Student: The target is a family 3 O-methyltransferase from the Terrabacteria group, possibly a single domain of it.

Target sequence: MKARSDALLKPAQARYLEGLLPERDPVARAIEAHARAHGVPIVDPEVGVFLYIAARSAGVRRALEIGTATGYSALWIARALPPEGRLVTIDIDPERQAFARERWQEAGVSERVETRLGPALEVLPTLQGPFDLLFIDAVKQEYRAYLERALPLLQPGAVVLADNVLWKGRIAEGRRDAETEALRAFNAFVTRHPRLTALLLPIGDGLLYAIVH

Starting antibody Fv: VH: DVQLQESGPSLVKPSQTLSLTCSVTGDSITNDLWSWIRKFPGNRLEYMGYVAYNGKTRYNPSLKSRISITRDTSKNQYYLDLNSVTTEDTATYYCANFALNYWGQGTLVTVSA VL: DIVLTQSPATLSVTPGNSVSLSCRASQSVEVLLHWYQQKSHESPRLLIKAASTLESGIPSRFSGSGSGTDFTLSINSVETEDFGMYFCQQNFNRPKTFGGGTKLEIK

Structure prediction before any mutation:
């Protein structure tokens, strides 16, 4: 029934849901403000809340993130971890990771977060599993490769999440650009994968939510 | 248990290069980002820049091409070079980690003829 | 660059009394404002992070408040070891910048 012309949110419904989001701590709000001021992409706040809930619900103790950026999603995941839990986060940009590390220290979660610097496809082979959670939010054309390289590191029952899987609605249009085609291929790959039970959620810019068998 | 110690000359002549060493103990310098800060007479503090764990650097634009921060992971040390100094570069120089919660004791460097 | 303006420049207080120190930012830094203490012949010591979070090992008589452009460090019942310089510092924009300081001295 979502294919009906009014199956998605109208502006008033979107504002209603946004107004009901949990209060974000001051550091999370500061990252959001910085992102607006500098045009830096971050996950929508509703996706951040979802990451927290998913990690807590699955009892995640060891998480892997591909795409650190300014540290917004990592903050949400790290807060969901127990004191002994760890998040490994990968980014190619040391300045973005430096900004993120400052935010994690200010938020009191820096001891739970380990950064790795480099192209994710080069870093992933150097990591040791198992991981309870994978979050993908980096180069869109590499999403499938990220999942293929990370999957051996995930234990059964691990949660897999990926942002931007609707790509501003473009995946449902006739677009042929490299990012849109790569995300369509990723969506087909993950939903047909024999080791995954996957659902694409229409929150934010589309969120993959899957569990590993 | 992280400790930082500055070392280097206390007197530098104008137009020369100011060179300082920070020795880090209690942790590997590959585990953090490492900063230089200076305090001028009159208590003005200036953040000078940092070196990242992969060797990349970021400098305060006010220092532009005069500053270089480097590291030697085998000695667990990082370094400040400030070129073409003037008497206005007289300050107490501090090394610190990126979060600025671990500081060295500081070293006064006087620039005079 | 974000300019941090501290006031007053000097604050004289009798031990046992309470004081407040002000820091104003030239533009919003959200809560990414930190407070440092520096005593004579010592390095700066982090007191308060993210406007209001007390650093581990810092006495509870210290507290911080504010967001955006206006920030306050409060010291309840000043003790003799509290005299020295106090600096605010922002982490919102590069470069990191410090305030000009407030000297806390005995009255």
């Amino acid at each position: 029934m979502k294919a009906r012309s009014d199956a998605l949110l109208k502006p008033a419904q979107a504002r209603y849901l946004e107004g009901l989001l949990p209060e974000r701590d001051p550091v999370a709000r500061a990252i959001e403000a910085h992102a607006r001021a500098h045009g830096v992409p971050i996950v929508d706040p509703e996706v951040g809340v979802f990451l927290y809930i998913a990690a807590r619900s699955a009892g995640v103790r060891r998480a892997l993130e591909i795409g650190t950026a300014t540290g917004y999603s990592a903050l949400w995941i790290a807060r969901a971890l127990p004191p002994e839990g760890r998040l490994v986060t990968i980014d190619i940009d040391p300045e973005r990771q430096a900004f993120a590390r400052e935010r994690w220290q200010e938020a009191g979660v820096s001891e739970r977060v380990e950064t790795r610097l480099g192209p994710a496809l080069e870093v992933l082979p150097t990591l040791q599993g198992p991981f309870d959670l994978l979050f993908i939010d980096a180069v869109k054309q590499e999403y499938r490769a990220y999942l293929e390289r990370a999957l051996p590191l995930l234990q059964p029952g691990a949660v897999v999440l990926a942002d931007n899987v609707l790509w501003k609605g473009r995946i449902a249009e006739g677009r042929r650009d490299a990012e849109t085609e790569a995300l369509r291929a990723f969506n087909a790959f993950v939903t047909r994968h024999p080791r995954l039970t996957a659902l694409l959620l229409p929150i934010g810019d589309g969120l993959l939510y899957a569990i590993v068998h | 248990d992280v400790q930082l110690q500055e070392s280097g000359p206390s007197l530098v002549k104008p137009s020369q290069t100011l060179s300082l060493t920070c020795s880090v103990t209690g942790d590997s310098i590959t585990n953090d980002l490492w900063s230089w800060i200076r305090k001028f007479p009159g208590n003005r503090l200036e953040y000078m820049g940092y070196v990242a764990y992969n060797g990349k650097t970021r400098y305060n634009p006010s220092l532009k091409s005069r500053i270089s921060i480097t590291r030697d992971t085998s000695k667990n040390q990082y370094y400040l070079d400030l070129n073409s100094v003037t008497t206005e570069d007289t300050a107490t120089y501090y090394c610190a980690n990126f979060a600025l919660n671990y500081w060295g004791q500081g070293t006064l460097v006087t620039v005079s003829a | 660059d974000i300019v941090l303006t501290q006031s007053p420049a000097t604050l004289s207080v009798t031990p046992g009394n309470s004081v407040s120190l002000s820091c104003r930012a030239s533009q919003s830094v959200e809560v990414l404002l930190h407070w440092y203490q520096q005593k004579s012949h010592e390095s700066p010591r982090l007191l308060i992070k993210a406007a209001s979070t007390l650093e581990s090992g810092i006495p509870s008589r210290f507290s911080g408040s504010g967001s955006g452009t206006d920030f306050t460090l409060s010291i309840n019942s000043v003790e003799t070891e509290d005299f020295g310089m106090y600096f605010c510092q922002q982490n919102f924009n590069r470069p990191k910048t410090f305030g000009g300081g407030t000297k806390l001295e005995i009255k």

Tutor: Every structure and binding outcome here comes from a prediction, and none is measured.

Student: Numbering each chain sequentially, the first variant is light F to E at position 92. What happens?

Tutor: Computed binding drops sharply. Light F92, in CDR-L3, rests against A33 and H34 on a target helix, and with glutamate the antibody has no reliable placement. A flexible, charged side chain is probably a poor substitute for a broad ring on that surface.

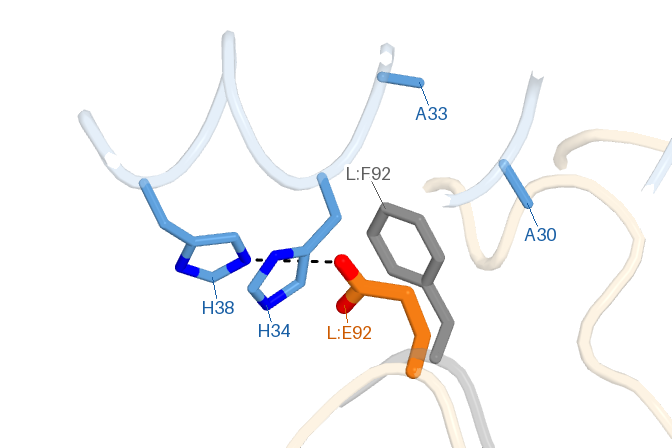
Light F to E at position 92 near target A30, A33, H34 and H38, with the old side chain gray, the new one orange and the target blue. In every panel, a dashed line is a polar contact in that particular model; a bond that most other predictions lack is treated as absent in the text.

Student: What about heavy D to G at position 32, light E to H at position 30 and light N to S at position 91?

Tutor: Together they send computed binding far down. In the baseline, heavy D32 forms a salt bridge with target R101, light E30 lies against target A30 and A33, and light N91 hydrogen-bonds to target R103 and E106. The variant's pose is uncertain, and no single mutation can be blamed.

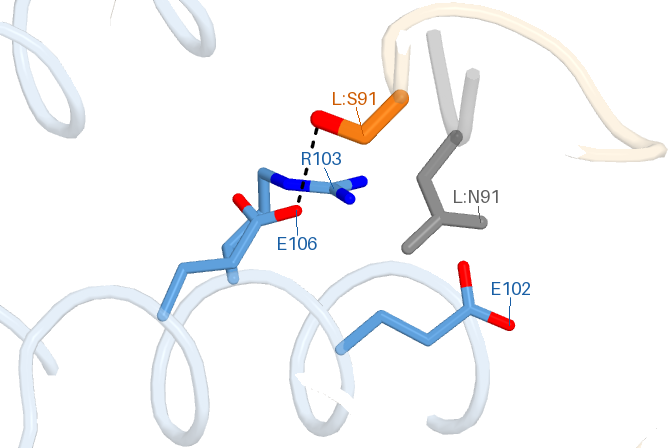
Light N to S at position 91, with target E102, R103 and E106.

Student: And light R to H at position 94?

Tutor: Computed binding goes down. This CDR-L3 arginine only grazes target E95, A98, F99 and E102, yet histidine leaves the pose in doubt. A long, positive side chain may suit those glutamates better than a shorter, mostly neutral ring.

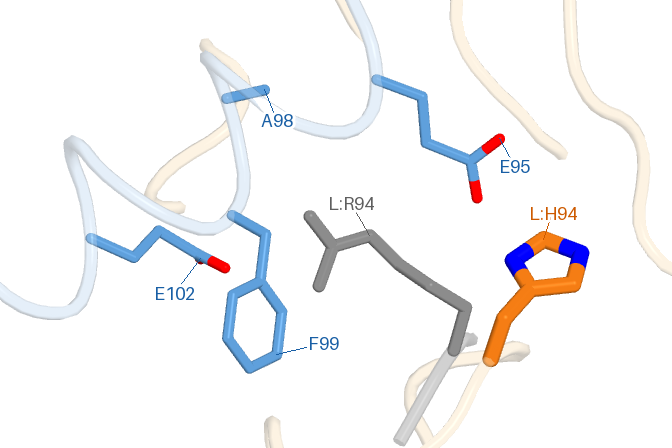
Light R to H at position 94, with target E95, A98, F99 and E102.

Student: What does heavy N to M at position 101 do?

Tutor: It raises computed binding and becomes the baseline. The asparagine, in CDR-H3, has no consistent contact with the target, whereas methionine reaches target Q105. Its longer, nonpolar side chain plausibly covers surface that was out of reach.

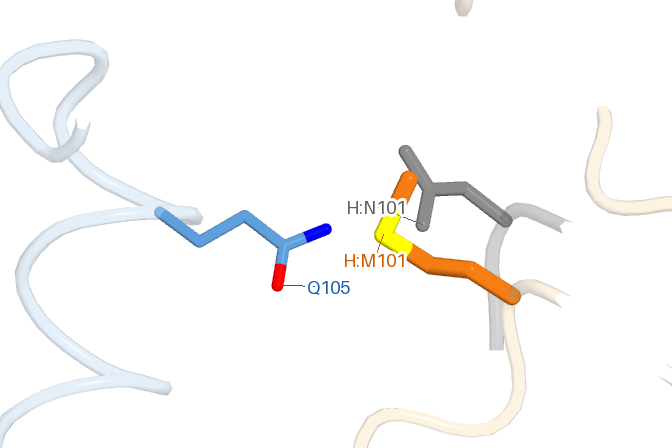
Heavy N to M at position 101, with target Q105.

Student: Next come heavy N to D at position 54, light L to S at position 32 and light N to T at position 93.

Tutor: Computed binding falls steeply, with no dependable pose. In the baseline, heavy N54 skims target P94, light L32 sits against target A30 and R103, and light N93 hydrogen-bonds to target H38. Losing the leucine's bulk or that hydrogen bond could matter, but the effects can't be separated.

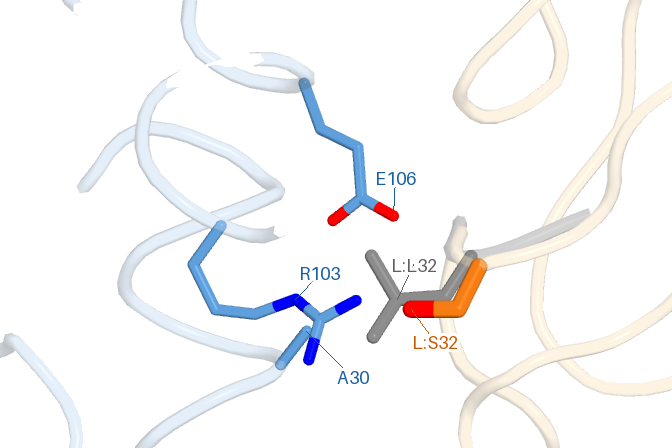
Light L to S at position 32, overlaid on the baseline pose, with target A30, R103 and E106.

Student: How does heavy N to S at position 31 fare?

Tutor: Computed binding goes down. Both residues at this CDR-H1 position make a backbone hydrogen bond with target R101, so the contacts don't explain the decline.

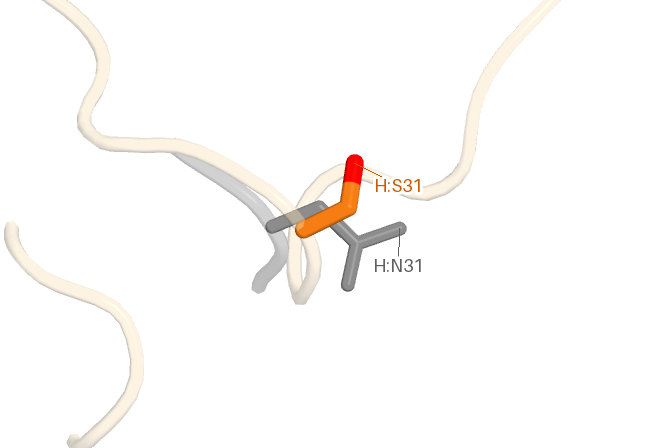
Heavy N to S at position 31, with no target residue near enough to draw.

Student: And light K to R at position 96?

Tutor: There is a large fall in computed binding. Light K96, in CDR-L3, makes a salt bridge with target E102, and the arginine variant can't be placed with confidence. Since the charge is unchanged, the bulkier guanidinium tip may be what fits poorly.

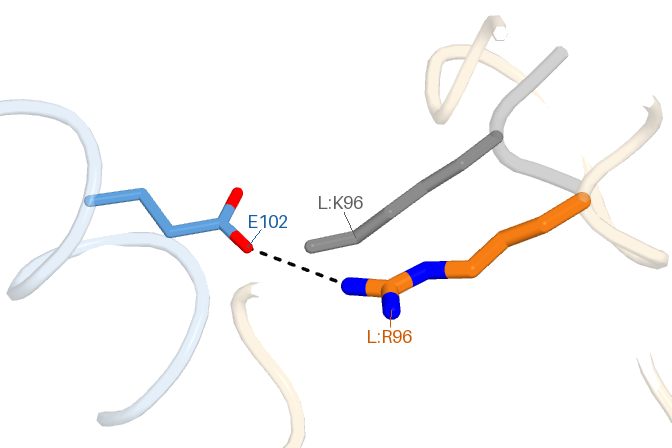
Light K to R at position 96, with target E102.

Student: Suppose we combine heavy R to L at position 58, heavy A to G at position 99 and light L to F at position 32.

Tutor: Computed binding ends up far lower, and the pose is unresolved. Leucine cannot replace heavy R58's salt bridge with target E95. Glycine removes the methyl group of heavy A99, which brushes target E102 and Q105, and phenylalanine needs more room than light L32 beside target A30 and R103. Any of these could contribute.

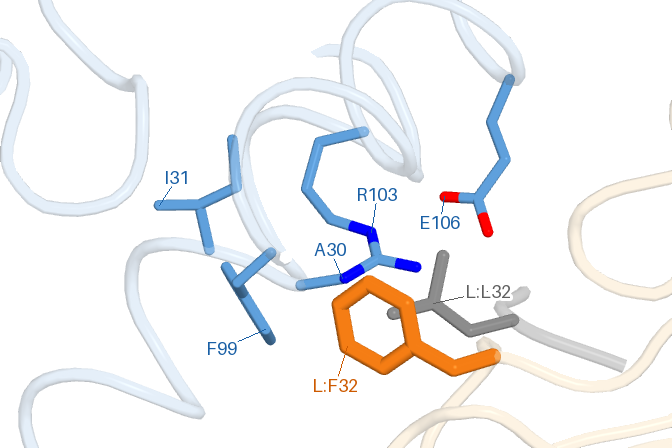
Light L to F at position 32, with target A30, I31, F99, R103 and E106.

Student: What about light F to A at position 92?

Tutor: Down goes computed binding, by a wide margin. Alanine lacks the ring that covers target A33 and H34, and no clear pose emerges. This suggests that glutamate's charge wasn't the whole problem earlier, and that the ring itself matters.

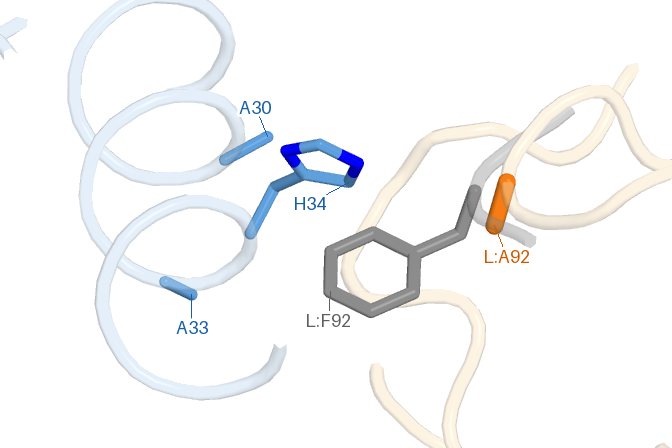
Light F to A at position 92, with target A30, A33 and H34.

Student: Now take heavy N to Y at position 31, heavy L to V at position 33 and light K to N at position 49.

Tutor: The set lowers computed binding greatly. Heavy Y31 loses the backbone hydrogen bond with target R101, while heavy V33 still touches target A98. Light position 49, in the framework, goes from grazing target Q105 to lying against E106 and hydrogen-bonding to its backbone. That new contact evidently doesn't rescue the combination.

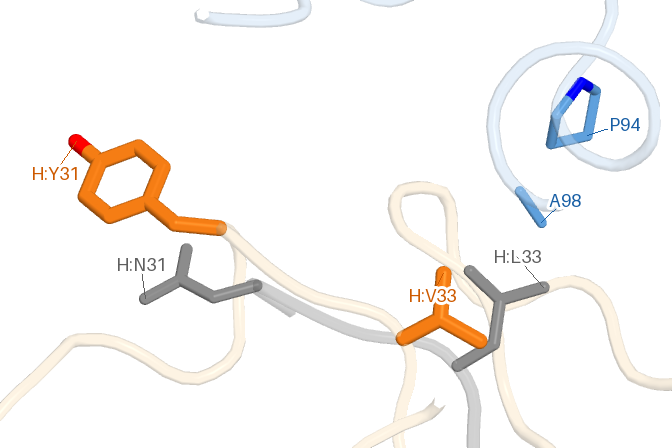
Heavy L to V at position 33 and N to Y at position 31, with target P94 and A98.

Student: What happens with heavy R to K at position 58?

Tutor: Computed binding holds about level, and the baseline keeps arginine. Lysine preserves the salt bridge from CDR-H2 to target E95 and also rests against that residue. Either positive side chain seems to serve here, unlike at light position 96.

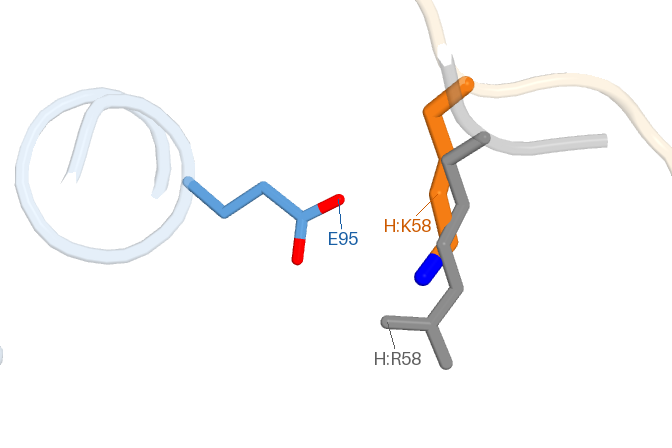
Heavy R to K at position 58, with target E95.

Student: And heavy Y to S at position 53?

Tutor: Computed binding goes up, so serine joins the baseline. The CDR-H2 tyrosine leans on target L117, in a strand, while serine only lightly meets L117 and P94. Less contact doesn't itself explain a gain, though a smaller residue may let the loop settle more comfortably.

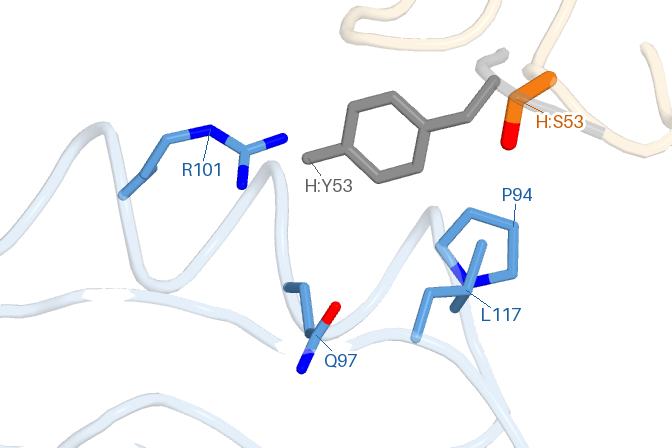
Heavy Y to S at position 53, with target P94, Q97, R101 and L117.

Student: How about light F to Y at position 92?

Tutor: It brings computed binding down heavily. Tyrosine stays against target H34 and hydrogen-bonds to its backbone, but gives up A33. Elsewhere, heavy L33 loses contact with target P94 and E95, so accommodating the hydroxyl may shift the whole antibody. With the glutamate and alanine results, this points to a preference for an unsubstituted, nonpolar ring.

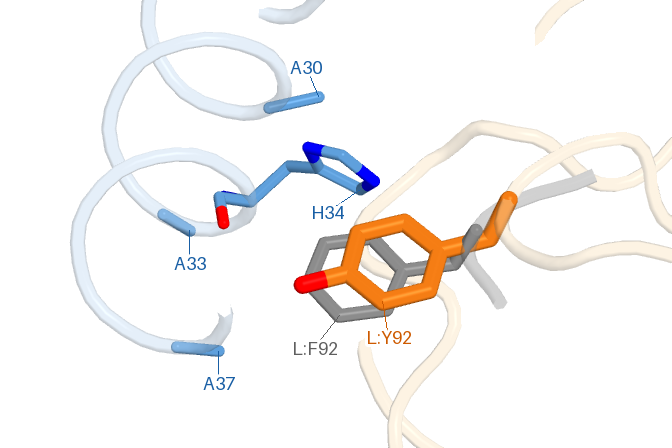
Light F to Y at position 92, with target A30, A33, H34 and A37.

Student: What if the heavy chain takes L to R at position 33, Y to W at position 50 and A to S at position 52?

Tutor: Computed binding sinks a long way, and no pose is trustworthy. In the baseline, heavy L33 lies across target P94, E95 and A98, heavy Y50 hydrogen-bonds to E95, and heavy A52 touches P94. Added bulk and polarity may disrupt this close fit, though no mutation is isolated.

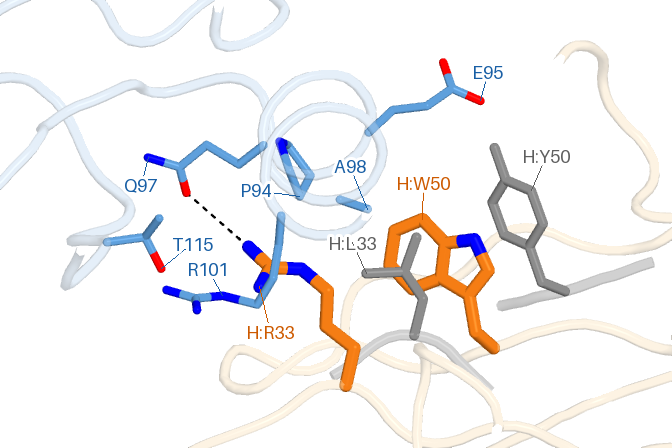
Heavy L to R at position 33 and Y to W at position 50, with target P94, E95, Q97, A98, R101 and T115.

Student: And if the light chain takes K to R at position 49, T to I at position 53 and N to D at position 91?

Tutor: Computed binding rises, and all three enter the baseline. Where lysine only skimmed target Q105, light R49 lies along Q105 and E106 and forms a salt bridge with E102. Light I53, in CDR-L2, meets target E106, where threonine had no lasting contact. Light position 91 trades a hydrogen bond with target E102 for a salt bridge with R103.

Light F92 also gains contact with target H38, and light R94 with E95, while heavy N54 leaves P94. Better charge pairing is a plausible reason for the rise, but the credit belongs to the set.

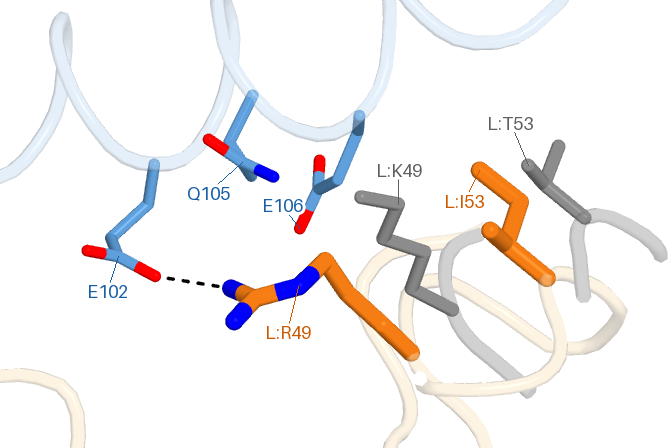
Light K to R at position 49 and T to I at position 53, with target E102, Q105 and E106.

Student: What does heavy F to H at position 98 do?

Tutor: Computed binding is essentially unchanged, so phenylalanine stays in CDR-H3. Histidine keeps the contact with target A98 but not E95. Light R49 swaps its contact with target Q105 for a salt bridge with E106, while like charges draw close: light R49 to target R103, and light D91 to target E102. These shifts may roughly cancel.

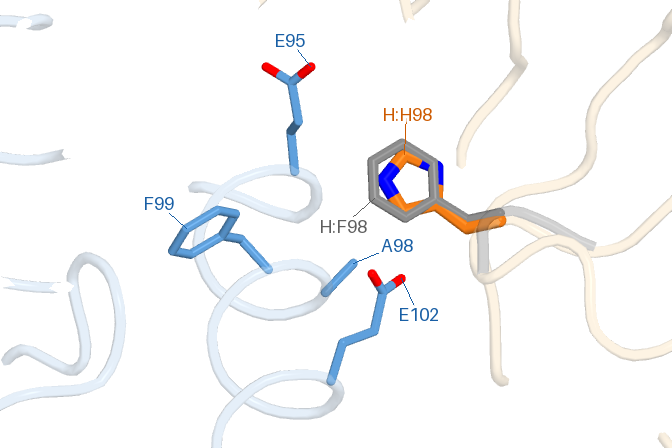
Heavy F to H at position 98, with target E95, A98, F99 and E102.

Student: Which design is best overall?

Tutor: The one with heavy M101 and S53 and light R49, I53 and D91. Its computed binding is far above the start, and its predicted interface is confident.

Final sequence: VH: DVQLQESGPSLVKPSQTLSLTCSVTGDSITNDLWSWIRKFPGNRLEYMGYVASNGKTRYNPSLKSRISITRDTSKNQYYLDLNSVTTEDTATYYCANFALMYWGQGTLVTVSA VL: DIVLTQSPATLSVTPGNSVSLSCRASQSVEVLLHWYQQKSHESPRLLIRAASILESGIPSRFSGSGSGTDFTLSINSVETEDFGMYFCQQDFNRPKTFGGGTKLEIK

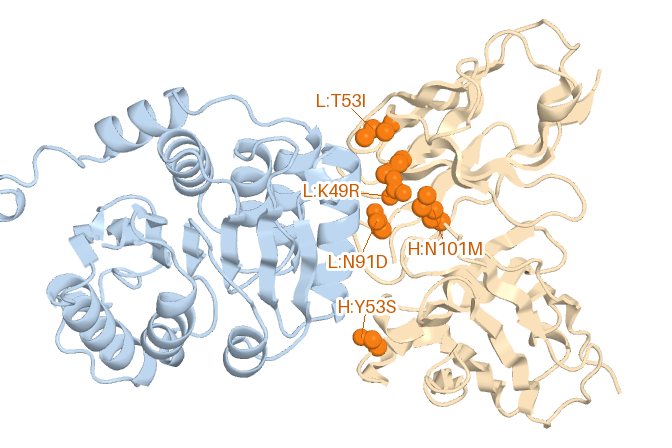
The final complex, with the target pale blue, the antibody pale orange and side chains that differ from the start as orange spheres.

Student: So what does this target want from a binder?

Tutor: The predictions favor nonpolar cover on its helices, combined with matched charges. Light position 92 needs phenylalanine against target A33, H34, A37 and H38, with light N93 hydrogen-bonding to H38. Light L32 covers target A30, F99 and R103, while heavy L33 and A52 and a ring at heavy 98 cover the patch around target P94 and A98.

Target E95 is met by arginine or lysine at heavy 58, along with heavy Y50 and light R94. Light R49 and D91 pair with target E102 and R103, and light I53 rests on E106, though these three are supported only as a group. Serine is favored over tyrosine at heavy 53, and methionine over asparagine at heavy 101, although its Q105 contact isn't evident in the final model.

The predictions argue against replacing light F92, even with tyrosine, and against histidine at light 94, arginine at light 96 and serine at heavy 31. Even a mutation that keeps the charge or adds a hydrogen bond can lower computed binding.